# Side-chain edits to a minibinder against a Bacillota DUF4367 domain-containing protein

Target sequence (possibly one domain of the protein): MGTYVEKPSLKVDWEQYADHATNDSMVKRGINQEMVDSYVANGKALSQGNGKYAFVSRDGVAVVTSNGKLVTTWSSANFDANMLEIVDKLFGKGK

Starting binder sequence: GKKFFKKYKDLLKKFDFSEDEVQTLIDIMQLYVKEMGVNYVSINIGKLYKKGTYLVARVDKNGNVGFYEYYEDDEEFLELIQ

The 82-residue binder lays helix 2 across a hydrophobic target surface that includes Val56, Trp74, Met83, Ile86 and Leu90, bordered by the polar Arg29, Gln48 and Lys52. Binder strand 1 makes backbone hydrogen bonds to target Asp80 and Asn82.

All structures and binding outcomes here are computed, not measured. Each round edits the best design so far, called the template.

## Round 1: L31D

Binder Leu31, in helix 2, rests against target Tyr4 and Leu90. With aspartate there, the design ranks far worse. No reliable complex is predicted, probably because a charge is costly to bury in this nonpolar patch.

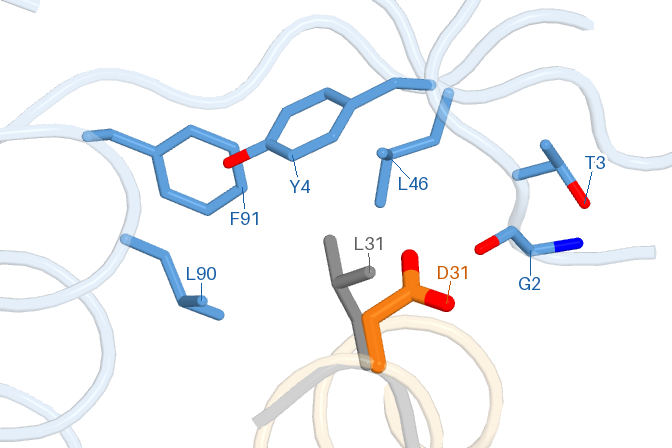
L31D laid onto the template's pose, with the old side chain gray, the new one orange and target residues, including Tyr4 and Leu90, blue. Here and below, any dashes link polar atoms that lie close in one sampled model; the discussion ignores those that don't recur across predictions.

## Round 2: E21S + T24N + M36E + N44Y

In helix 2, binder Glu21 engages target Arg29, Thr72 and Trp74, binder Thr24 hydrogen-bonds to target Gln48, and binder Met36 touches target Lys89. In strand 1, Asn44 meets target Asp80. Computed binding goes down sharply. The binder cannot be placed with confidence, and no single edit can be blamed.

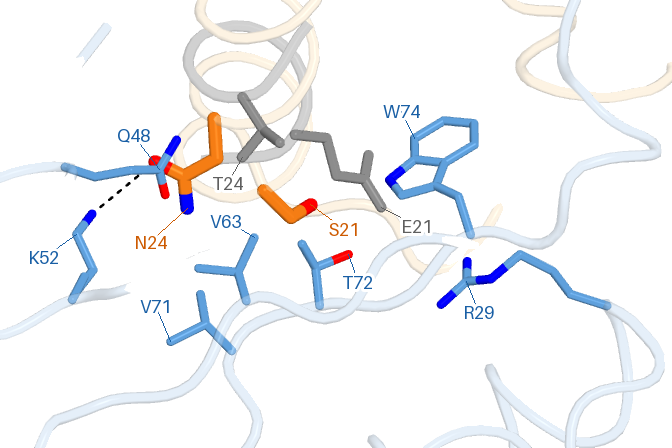
T24N and E21S near target Arg29, Gln48, Thr72 and Trp74.

## Round 3: D27Q

Binder Asp27, in helix 2, touches target Gly2 and hydrogen-bonds to target Gln48. Glutamine ranks about the same and is not kept. It retains the bond and reaches target Leu46 and the Ser47 backbone, but losses elsewhere may offset these gains.

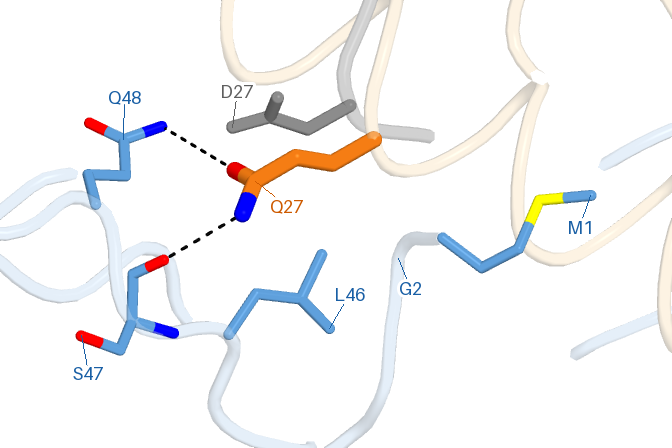
D27Q with target Gly2, Leu46, Ser47 and Gln48.

## Round 4: S42T

Binder Ser42, in strand 1, makes a backbone hydrogen bond to target Asn82. Threonine is predicted to be tolerated, and the template stands. The bond persists, as expected of a main-chain interaction.

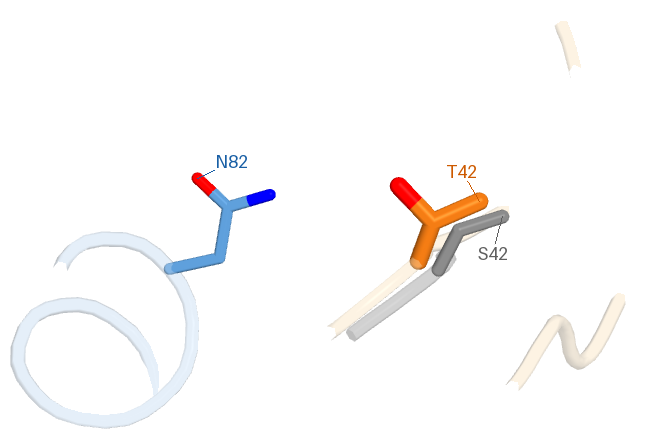
S42T beside target Asn82.

## Round 5: Y32K

Binder Tyr32, in helix 2, lies on target Ile86, Lys89 and Leu90. The lysine variant is less likely to bind, by the model. Its placement is uncertain, plausibly because it gives up a broad ring and brings a positive charge near target Lys89.

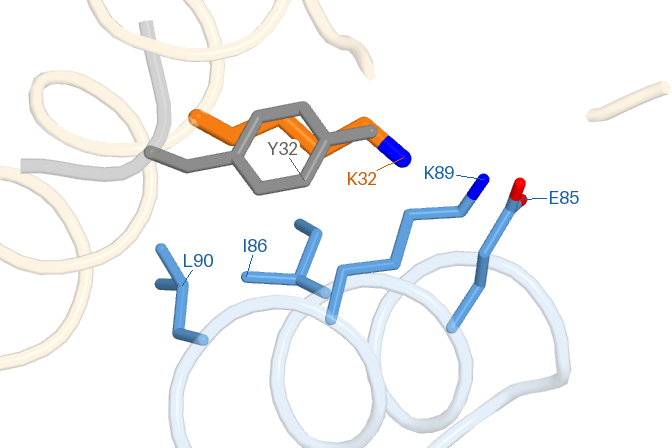
Y32K with target Glu85, Ile86, Lys89 and Leu90.

## Round 6: K14G + Q23K + S42V + V56F

Binder Lys14 (helix 1) and Val56 (strand 2) lack stable target contacts, Gln23 (helix 2) grazes target Met1 and Gln48, and binder Ser42 bonds to target Asn82. Computed binding is essentially unchanged, and the edits are dropped. Binder Val42 keeps the backbone bond and the other new residues contribute little or no contact, which may explain the tolerance.

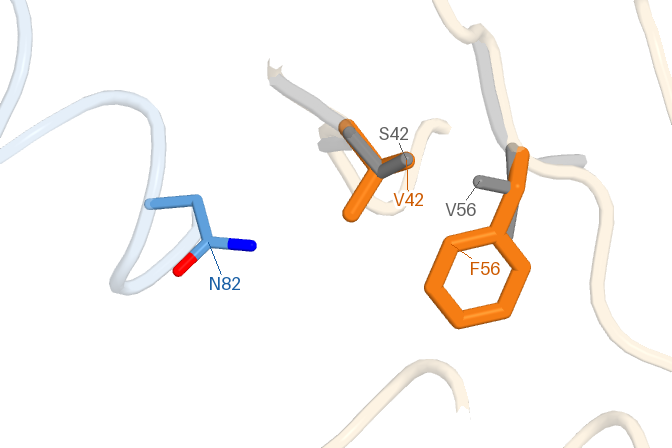
S42V and V56F, with target Asn82.

## Round 7: L25F

Binder Leu25, in helix 2, sits against target Trp74 and Met83. Phenylalanine is predicted to be advantageous and enters the template. Its only steady partner is target Trp74, so the gain may reflect a better fit between aromatic rings.

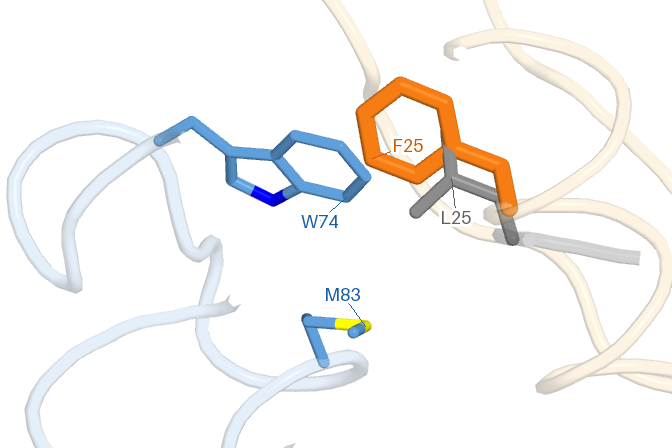
L25F with target Trp74 and Met83.

## Round 8: K47F

Binder Lys47 lies in a loop and has no lasting target contact. Phenylalanine ranks level with the template and is not kept. The ring only brushes target Asn78, probably burying too little surface to matter.

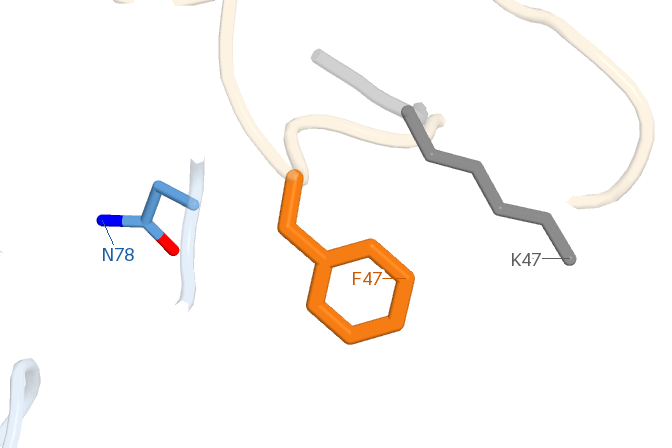
K47F near target Asn78, with the old binder laid onto the new pose.

## Round 9: I28L

Binder Ile28, in helix 2, contacts target Val56 and Met83. The leucine variant ranks worse. It additionally reaches target Leu46 and Phe91, but hydrogen bonds to target Gln48 and Asn82 are lost elsewhere, suggesting that the altered branching unsettles neighbouring contacts.

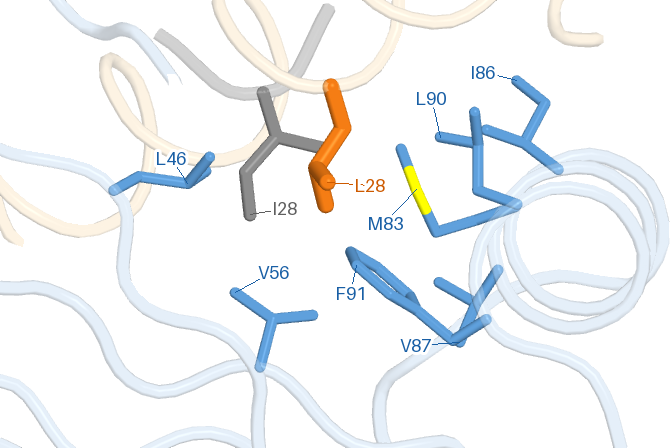
I28L among target Leu46, Val56, Met83 and Phe91.

## Round 10: S18M + D27N + I28L + V41I

Binder Ser18, in a loop, has no steady partner. Binder Asp27 bonds to target Gln48, binder Ile28 touches target Val56 and Met83, and binder Val41, in strand 1, touches target Ile86. The combination is expected to be a much stronger binder, and all four edits enter the template.

Binder Asn27 now hydrogen-bonds to the target Gly2 backbone, and Leu28 nestles among target Leu46, Met83, Ile86 and Phe91. Binder Ile41 spans target Asn82 and Ile86, while binder Met18 remains unengaged. Since I28L alone ranks worse, the gain presumably depends on one or more of its companions.

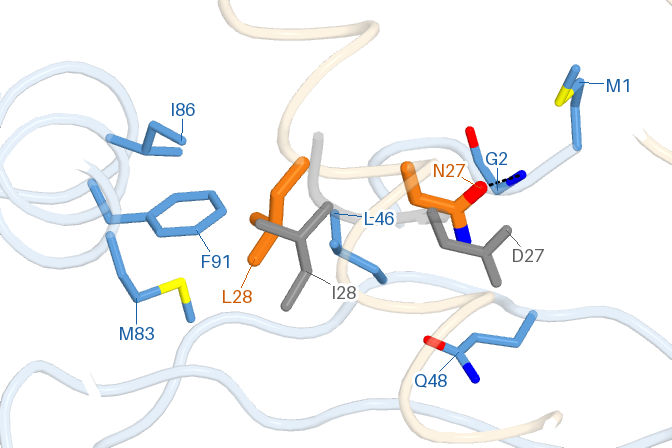
I28L and D27N with target Gly2, Leu46, Met83, Ile86 and Phe91.

## Round 11: D20I + E21M + Y32V + E35N

Binder Asp20 and Glu21 form salt bridges with target Lys52 and Arg29, respectively. Further along helix 2, Tyr32 and Glu35 hydrogen-bond to target Glu85 and Tyr4. The edits are predicted to be severely damaging. No dependable pose remains, perhaps because several polar anchors go at once.

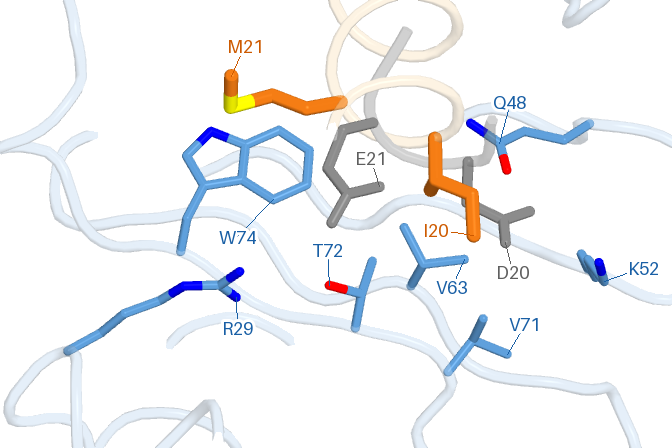
D20I and E21M near target Arg29, Lys52, Val71 and Thr72.

## Round 12: E21A

Binder Glu21 pairs with target Arg29, hydrogen-bonds to target Thr72 and leans on target Trp74. With alanine, computed binding goes down steeply. Of these contacts only that with the tryptophan survives, pointing to the carboxylate as an important anchor.

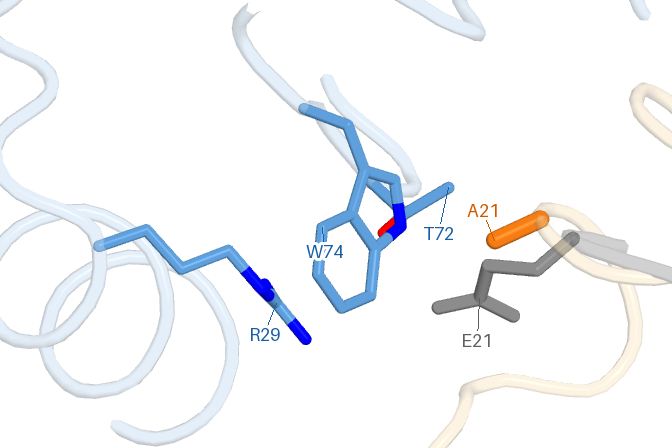
E21A with target Arg29, Thr72 and Trp74.

## Round 13: F25M

In this template, binder Phe25 contacts target Trp74 and Met83. The methionine variant is expected to be a weaker binder. It merely skims both partners. Together with round 7, this suggests that a flat ring fills the space better than an aliphatic chain.

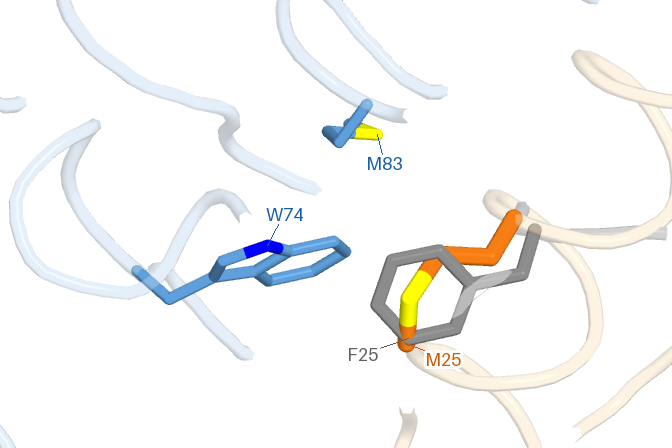
F25M beside target Trp74 and Met83.

## Round 14: T24M + L28Y + L31S + L48T

Binder Thr24 bonds to target Gln48, and binder Leu28 and Leu31 cover the hydrophobic patch around target Leu46. The binder's loop residue Leu48 touches target Trp74 and Asn78. The variant ranks far worse. The pose shifts, binder Met24 loses the hydrogen bonds, Ser31 trades packing for a bond to the target Gly2 backbone, and binder Thr48 disengages. Binder Tyr28 may be too bulky, though its effect is not isolated.

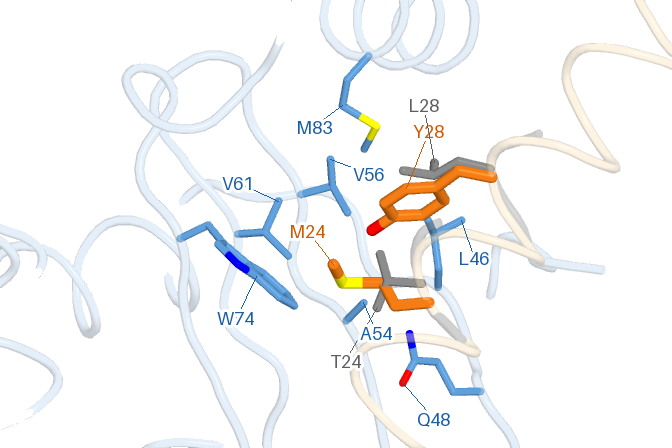
L28Y and T24M among target Leu46, Gln48, Trp74 and Met83.

## Round 15: M29L

Binder Met29, in helix 2, makes only glancing contact with target Ile86. By the model, the leucine variant is much less likely to bind. That contact stays marginal, while hydrogen bonds to target Tyr4 and Asn82 disappear elsewhere. The residue's own contacts do not explain so large a drop.

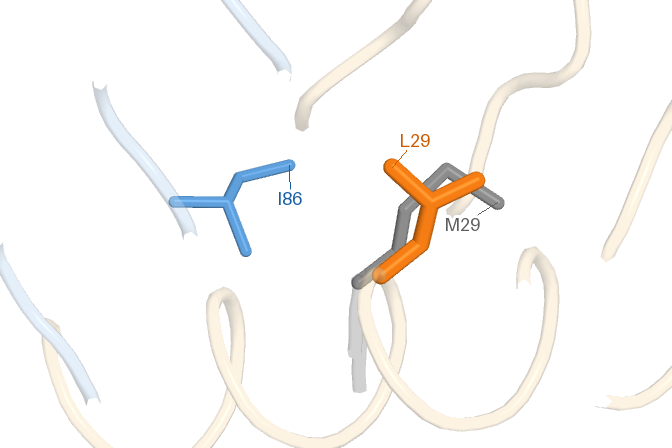
M29L near target Ile86.

## Round 16: E21L + Y32L + I43N + K47M

Binder Glu21 pairs with target Arg29, and binder Tyr32 and Ile43 (strand 1) both touch target Ile86. Binder Lys47 now contacts target Asn78 and the Ala77 backbone. Computed binding goes far down, with no trustworthy pose. Losing the carboxylate could suffice, given round 12, but the other edits may contribute.

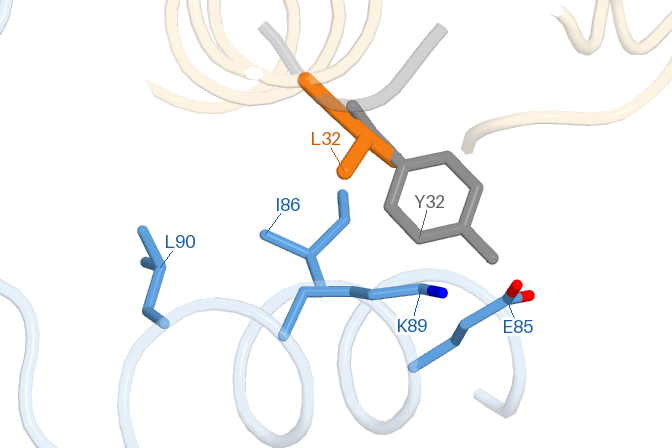
Y32L with target Glu85, Ile86, Lys89 and Leu90.

## Round 17: Q23N

Binder Gln23 rests on target Gln48 in this template. Asparagine is predicted to be highly damaging. It scarcely reaches that partner, and binder Glu21 loses its bond to target Thr72. Length may matter, since the longer lysine is tolerated in round 6, albeit with other edits and on an earlier template.

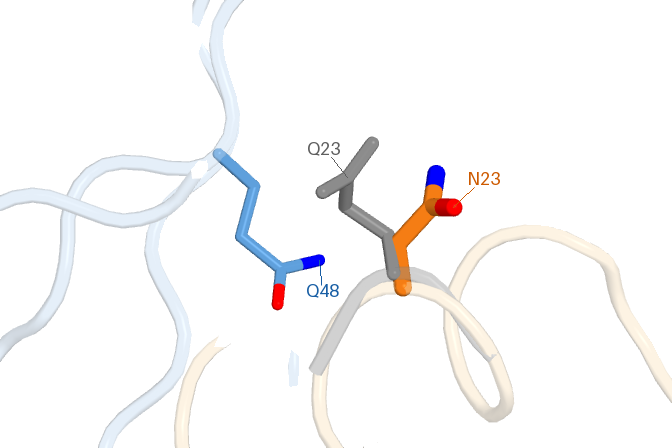
Q23N beside target Gln48.

## Round 18: I41N

Binder Ile41 lies against target Asn82 and Ile86. Asparagine ranks far worse. It holds no steady contact, and helix 2 loses contacts with target Gly2, Trp74 and Ile86. A polar amide probably cannot replace the hydrophobic support of valine or isoleucine.

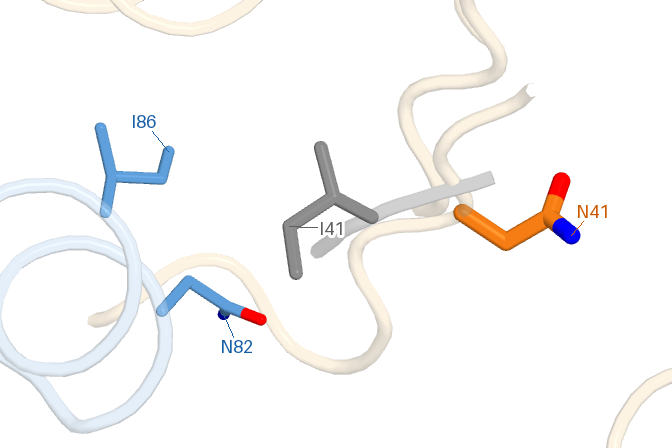
I41N with target Asn82 and Ile86.

## The resulting design: S18M + L25F + D27N + I28L + V41I

The round 10 template is the best overall. It ranks far better than the start, and its interface is predicted with confidence.

Final binder sequence: GKKFFKKYKDLLKKFDFMEDEVQTFINLMQLYVKEMGVNYISINIGKLYKKGTYLVARVDKNGNVGFYEYYEDDEEFLELIQ

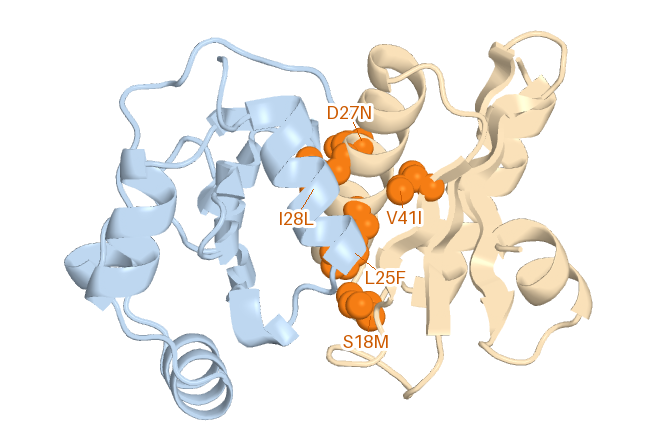
The final complex, with the target pale blue, the binder pale orange and side chains that differ from the start as orange spheres.

## What this target wants from a binder

The predictions favor a helix with a hydrophobic centre and polar anchors. On the binder, single edits support Glu21 facing target Arg29 and Thr72, an aromatic residue at 25 against target Trp74, Leu31 against target Tyr4 and Leu90, and binder Tyr32 over target Ile86 and Lys89. They also favor retaining binder Gln23 and, for unclear reasons, Met29. Binder Leu28 is favored only in the combination with Met18, Asn27 and Ile41.

On strand 1, the predictions favor a branched hydrophobic residue at 41, whereas position 42 bonds through its backbone and accepts threonine or valine in the starting design. They disfavor aspartate at 31, lysine at 32, asparagine at 23 or 41, and loss of the carboxylate at 21. Added contacts alone do not ensure better computed binding.